Designing a minibinder for a Dietzia barstar domain protein

The target is a barstar (barnase inhibitor) domain-containing protein from Dietzia.

Target sequence: MMLDFRALVAEADAGGSVVHETGEPLPEVPADLAPAAGVRRLSGIRMADLGGLYDETSAALQFPDHFGRNLDAFDECLRDLDLPEAPGGIVILVVTDAATMLSAEPGRRAWFGEAVADANQIRAGRGTGPLVVVFSVPSGTDPVDRWWC

Starting binder: SEEHRRRVEQALRLLIKALIRLIKAIIQYRQFLAAGMTGEDADYNARRLPRRVIFSGKALIRRYRKYQKALAA

In silico complex, binder last:
Amino acid sequence: MMLDFRALVAEADAGGSVVHETGEPLPEVPADLAPAAGVRRLSGIRMADLGGLYDETSAALQFPDHFGRNLDAFDECLRDLDLPEAPGGIVILVVTDAATMLSAEPGRRAWFGEAVADANQIRAGRGTGPLVVVFSVPSGTDPVDRWWC
Amino acid sequence: SEEHRRRVEQALRLLIKALIRLIKAIIQYRQFLAAGMTGEDADYNARRLPRRVIFSGKALIRRYRKYQKALAA
């Protein structure tokens, strides 16, 4: 099925899945997706290890200047993540080249999905929109490289 | 109706997934305790893993309530 940002928002609003994948080119973000949701892109190639993950997420998601580059600080930033165009809204994170994300630390890959889920539990309790993650990989990517499944 | 049946089936699948996630969270925490690891990553996981069990339990309860609503509709 082709990726559709409006459909991702509708599914998140309905309490459905917040983890998705796509093999298709990413569409343009619809101008009217705000203020319900915003989209940010994260480069999986730049996030091959934890240090790269900290650098890419802090830059793309504009974490506060005092971000401590540790796992607890990262968890706090995810739960507090709020995009200026969609205050309190849904945050869609598109991970490009997702097969390479945390490839240097494969034992940490499960942690990332768990960290997003934990943040979403807290966000739901606060009444803020969930984080929605889309893993983007070329069509036909080997199942072993689709680690988020 | 067909639409009602599909909604109930989807709600049930999500409920079963939530149960499986809770079981996995409990197993993960017990395995961590048995391993006896130390250091900063171990301290982080000592805080995170029991919290994940709690969160998974809350998610299961929420999915059960959604399943009950789907049955009643």

Every structure and effect described here comes from a computational model and has not been verified by experiment.

1. What does Y44D do in the binder's second helix? It is predicted to destabilize the complex severely. The tyrosine packs against target L71, D72, D75 and W111 and hydrogen bonds to the last two, whereas the variant has no reliable pose. Aspartate probably covers too little surface and repels the two target aspartates.

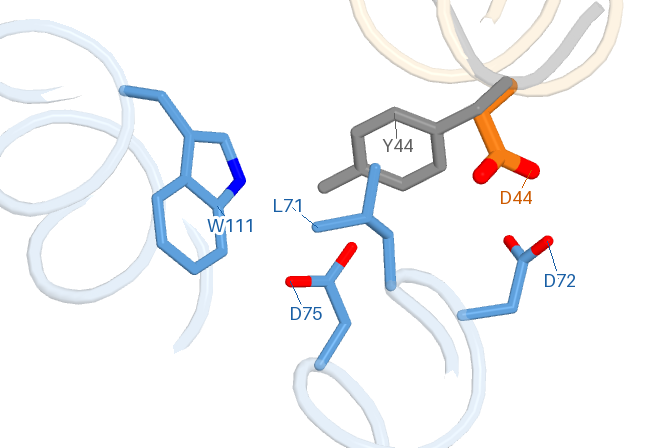
Y44D laid onto the earlier pose, with the old side chain gray, the new one orange, and target L71, D72, D75 and W111 blue. Throughout, dashed lines are the polar contacts of just the one model drawn; the description keeps to bonds found in a majority of the models.

2. How does the binder respond to A59S? Predicted binding is essentially unchanged. Alanine and serine both only graze target Q121, so the added hydroxyl has little to work with. Binder R51 loses its salt bridge to target D75 at no apparent cost.

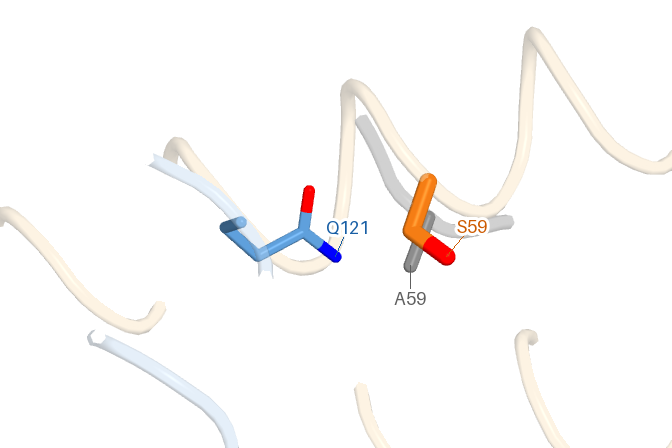
A59S beside target Q121.

3. What comes of G57F/R62D? The pair is predicted to strengthen binding and becomes the working design. Position 57 makes no steady target contact before or after, and position 62 gives up its hydrogen bond to target Q121. In the first helix, binder L14 gains packing on target G16, and binder R21 a salt bridge to target D118. Replacing a flexible glycine may firm up the second helix, but this trial cannot separate the two substitutions.

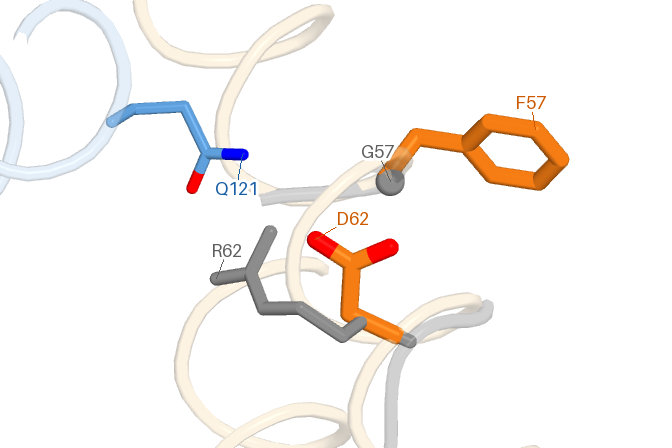
G57F/R62D with target Q121.

4. What is the effect of D41Q/Y44R? Together they are predicted to impair binding greatly, leaving no dependable pose. Binder D41 loses the charge it paired with target R108, and the ring at 44 is gone. Arginine might seem suited to target D72 and D75, but either substitution could be responsible.

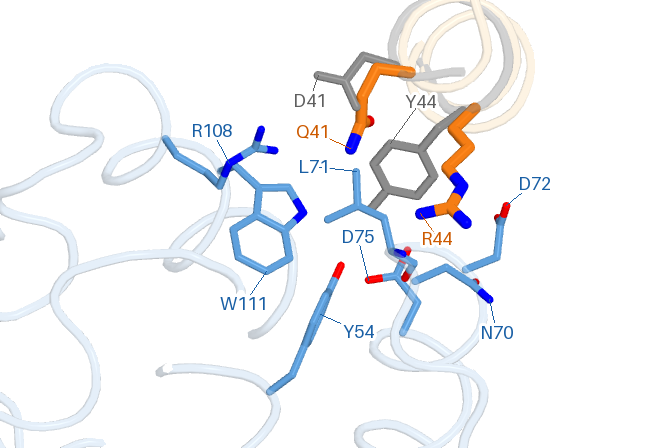
D41Q/Y44R laid onto the earlier pose, near target L71, D72, D75, R108 and W111.

5. How does Y44K/K66S fare? It is predicted to weaken binding sharply, and the model cannot place the binder with confidence. Binder K66 only brushed target G15, so the loss of the tyrosine's packing and hydrogen bonds is the likelier cause.

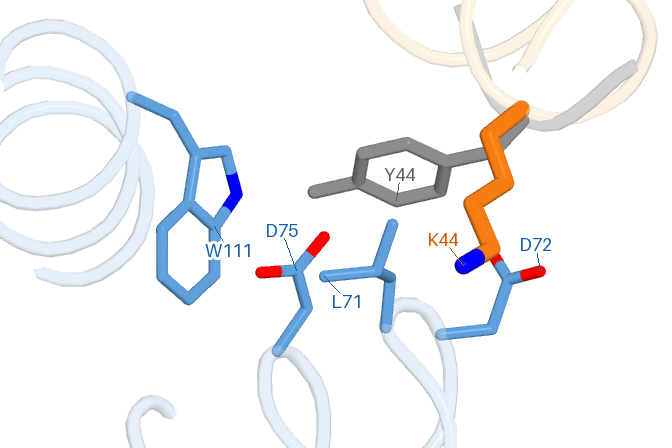
Y44K laid onto the earlier pose, with target L71, D72, D75 and W111.

6. What happens with Y44M? This substitution is predicted to destabilize the complex greatly, with no settled pose. Methionine is hydrophobic but has neither a flat ring nor a hydroxyl, which suggests that greasy bulk alone does not satisfy the patch around target D75 and W111.

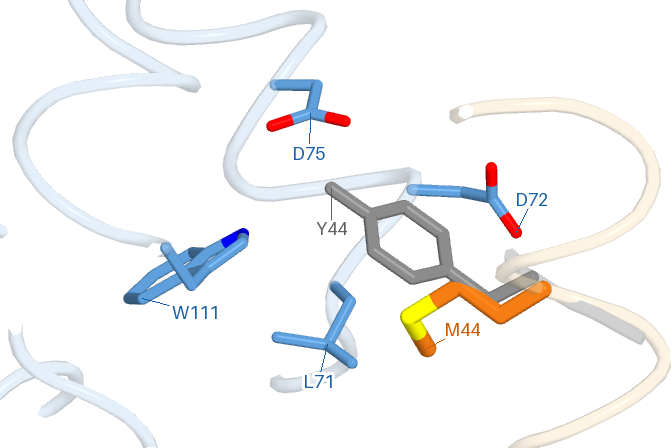
Y44M laid onto the earlier pose, facing target L71, D72, D75 and W111.

7. What does R21M/D41Y bring? The combination is predicted to weaken binding. Binder M21 makes no steady contact where arginine paired with target D118, and Y41 packs on target L71 and R108 in place of a salt bridge to R108. Binder L14 also leaves target G16. The new packing apparently cannot repay these losses, though each substitution's share is unknown.

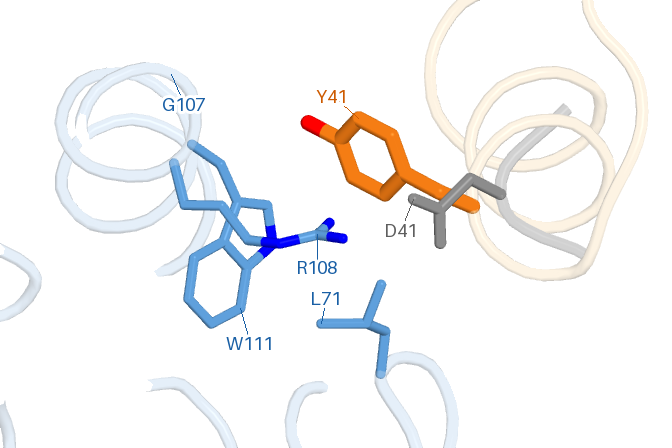
D41Y among target L71, G107, R108 and W111.

8. Does L71R, near the binder's C-terminus, change anything? The predicted stability of the complex stays about the same. Neither leucine nor arginine holds a contact with the target, so the added charge has no partner there.

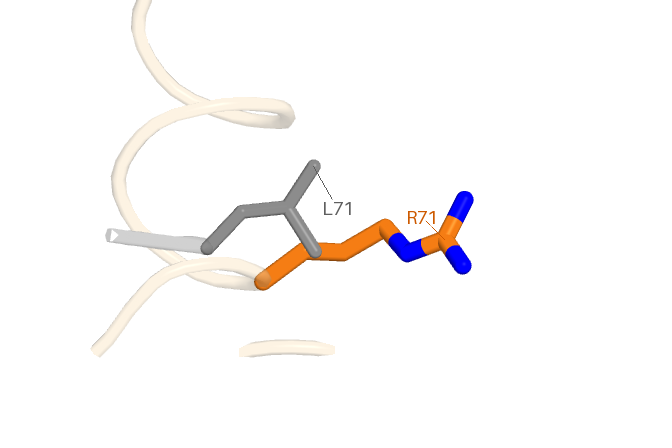
Binder L71R, with no target residue close enough to draw.

9. How does F55E play out? It is predicted to improve binding and joins the working design. Phenylalanine packed on target D118, Q121 and I122, and glutamate keeps the last two. Binder R48 gains a salt bridge to D118, while binder S56 and Q10 gain hydrogen bonds to Q121 and the target A14 backbone. Packing is lost between binder L14, R48 and R52 and target G16, W111 and D118, respectively. Removing the ring may let the helix settle into better polar pairings.

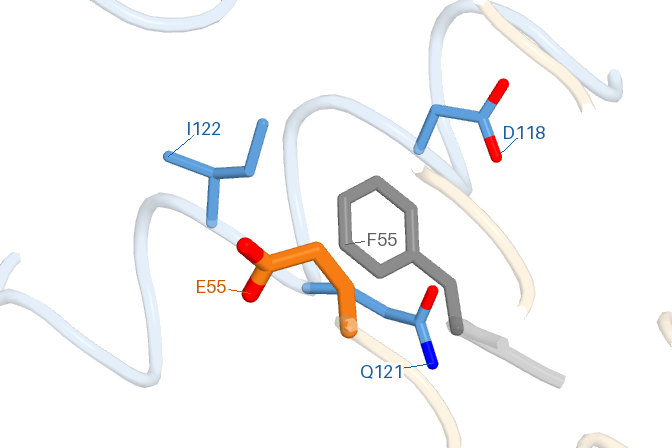
F55E beside target D118, Q121 and I122.

10. What follows from R48Y? The change is predicted to impair binding severely, and no credible pose remains. The arginine bridged target E114 and D118, and a neutral tyrosine presumably cannot stand in for it between two acids.

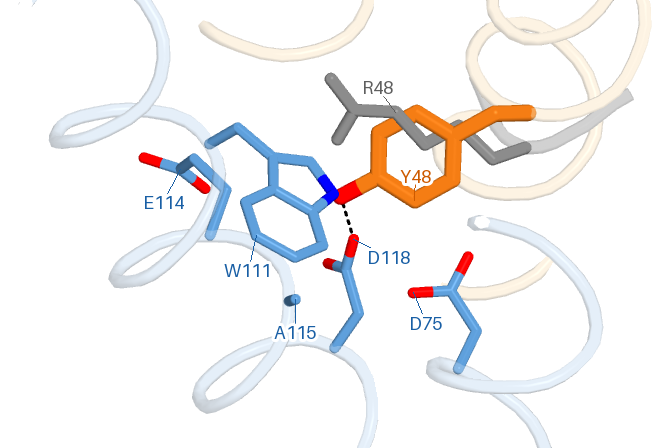
R48Y with target D75, W111, E114, A115 and D118.

11. And R52L, one helical turn along? It is predicted to weaken binding greatly. Arginine formed salt bridges with target E114 and D118, whereas leucine packs on target I122 and the pose shifts. Binder R21, R48 and A59 find new contacts with target Q121, D118 and G125, and binder Q10 loses its hydrogen bond. The charge pairs seem to help hold the helix in register.

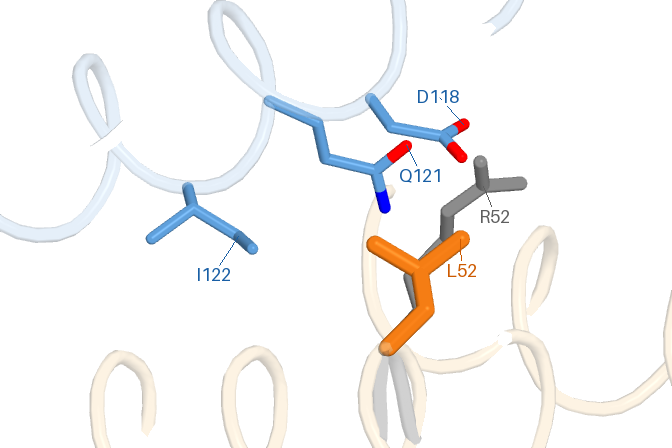
R52L near target D118, Q121 and I122, with the old binder laid onto the new pose.

12. What does R51A do? Predicted binding hardly moves, so the working design keeps its arginine. That residue lies near the like-charged target R79, while alanine makes no steady contact. Any relief from repulsion may be offset as binder R48 loses its bridge to target E114, although binder R52 gains packing on target D118.

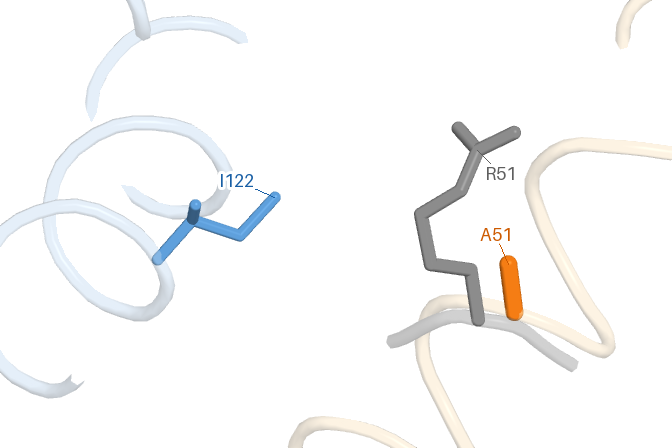
R51A with target I122.

13. What about Y44K on its own? It is predicted to destabilize the complex drastically, with no trustworthy pose. Here the effect belongs to position 44 alone. A charge complementary to target D72 and D75 apparently cannot replace the tyrosine's packing and hydrogen bonds.

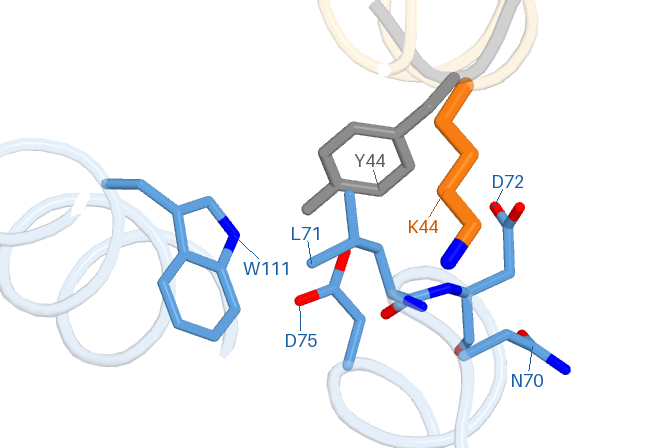
Y44K laid onto the earlier pose, near target N70, L71, D72, D75 and W111.

14. Where does L14F/R47G lead? The pair is predicted to impair binding. Binder F14 packs on target G15, which leucine only skimmed, but G47 gives up the salt bridge to target D72, and binder Q10 loses its hydrogen bond. The missing bridge and a helix-loosening glycine are plausible causes, though neither substitution is tested alone.

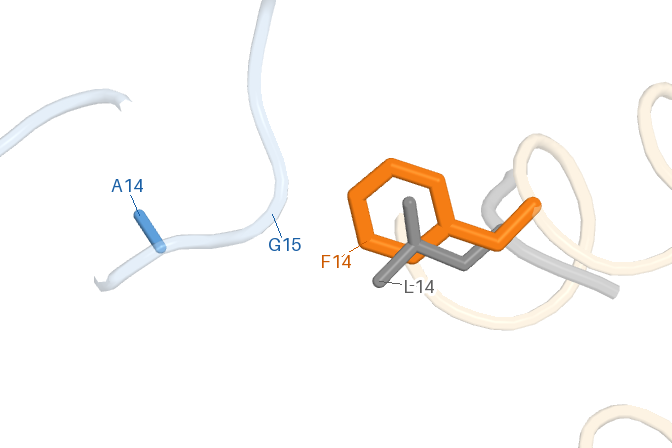
L14F beside target A14 and G15.

15. What happens when D62R restores the starting residue? This is predicted to stabilize the complex, and it is carried into the working design. Aspartate had no steady contact, while the longer arginine hydrogen bonds to the backbone of target Q121 and packs on A124 and G125. That hints that G57F drove the gain in trial 3, although position 55 has changed since.

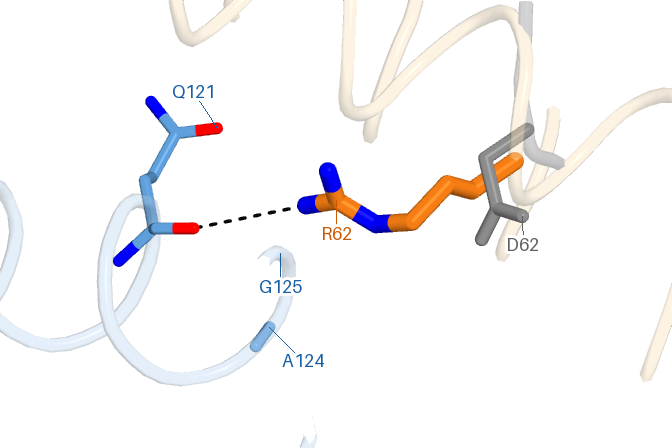
D62R with target Q121, A124 and G125.

16. How does Q28Y fare in the first helix? It leaves predicted binding much as it was. Glutamine, which hydrogen bonded to target E114 at the start, now only just reaches it, and tyrosine makes no steady contact. Binder R52 adds packing on target D118 without evident benefit.

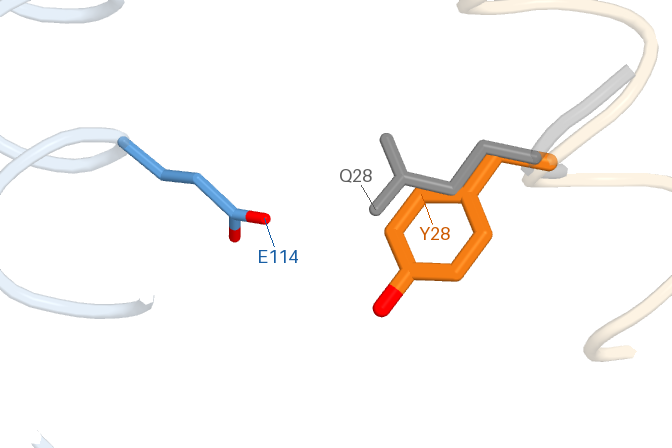
Q28Y near target E114.

17. What does R51L make of the position near target R79? No real change in binding is predicted. Leucine, like alanine, removes the like-charge pairing but finds no steady partner. Binder R21 gains salt bridges to target E114 and D118, and binder R48 trades E114 for target D75, a rearrangement that seems to even out.

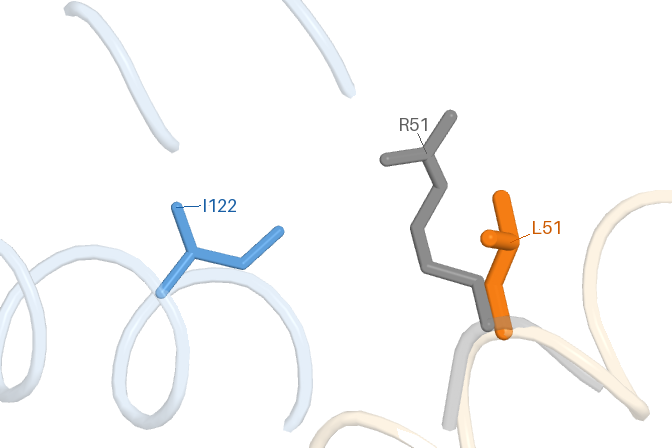
R51L with target I122.

18. What is the result of S56P? It is predicted to weaken binding drastically, and the model finds no convincing pose. Serine hydrogen bonded to target Q121. Proline cannot make that bond and probably also kinks the helix that carries most of the interface.

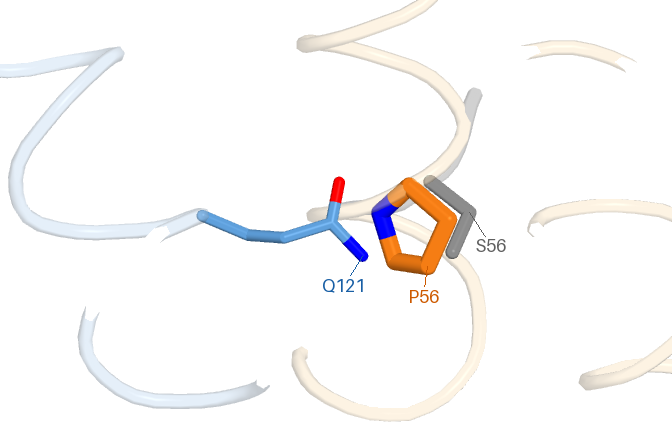
S56P laid onto the earlier pose, beside target Q121.

19. What does E55Q do? It is predicted to impair binding. Glutamine packs on target Q121 and I122, while glutamate in the working design packs only on I122, so the contacts do not explain the result. Since glutamate outperforms both phenylalanine and glutamine, its charge may matter, perhaps by balancing the binder's nearby arginines.

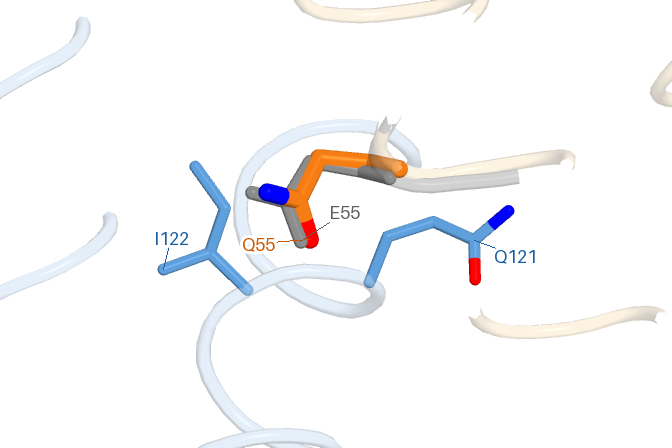
E55Q beside target Q121 and I122.

The best design is the one from trial 15. It differs from the start by F55E/G57F and is predicted to bind far more strongly, with a confidently modelled interface.

Final binder: SEEHRRRVEQALRLLIKALIRLIKAIIQYRQFLAAGMTGEDADYNARRLPRRVIESFKALIRRYRKYQKALAA

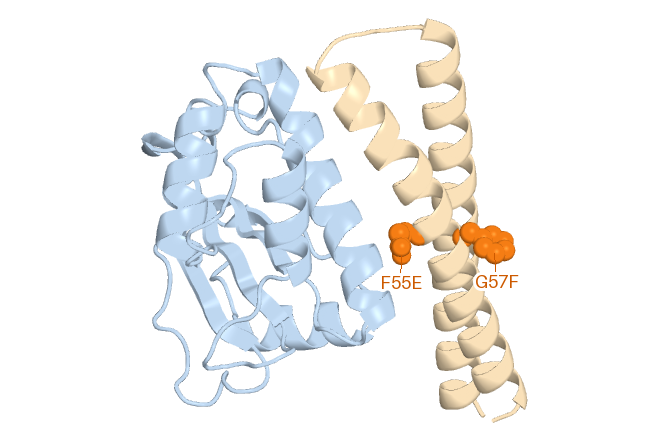
The final complex, with the target pale blue, the binder pale orange and the side chains that differ from the start as orange spheres.

The predictions favor a binder whose second helix does most of the work. Binder Y44 supplies a ring and a hydroxyl for target L71, D72, D75 and W111, and acidic, basic and methionine replacements all fare badly. Binder R48 and R52 need positive charge to meet target E114 and D118. Binder D41 and R47 pair with target R108 and D72 and seem worth keeping, though they were only changed alongside other residues.

Farther along, the model prefers glutamate at binder 55 against target I122, serine at 56 for target Q121, and arginine at 62 reaching target Q121, A124 and G125. Phenylalanine at 57 may help indirectly. Binder positions 28, 51, 59 and 71 tolerate the substitutions tried. The predictions argue against replacing the tyrosine at 44, trading the central salt bridges for hydrophobic packing, or putting proline in the binding helix.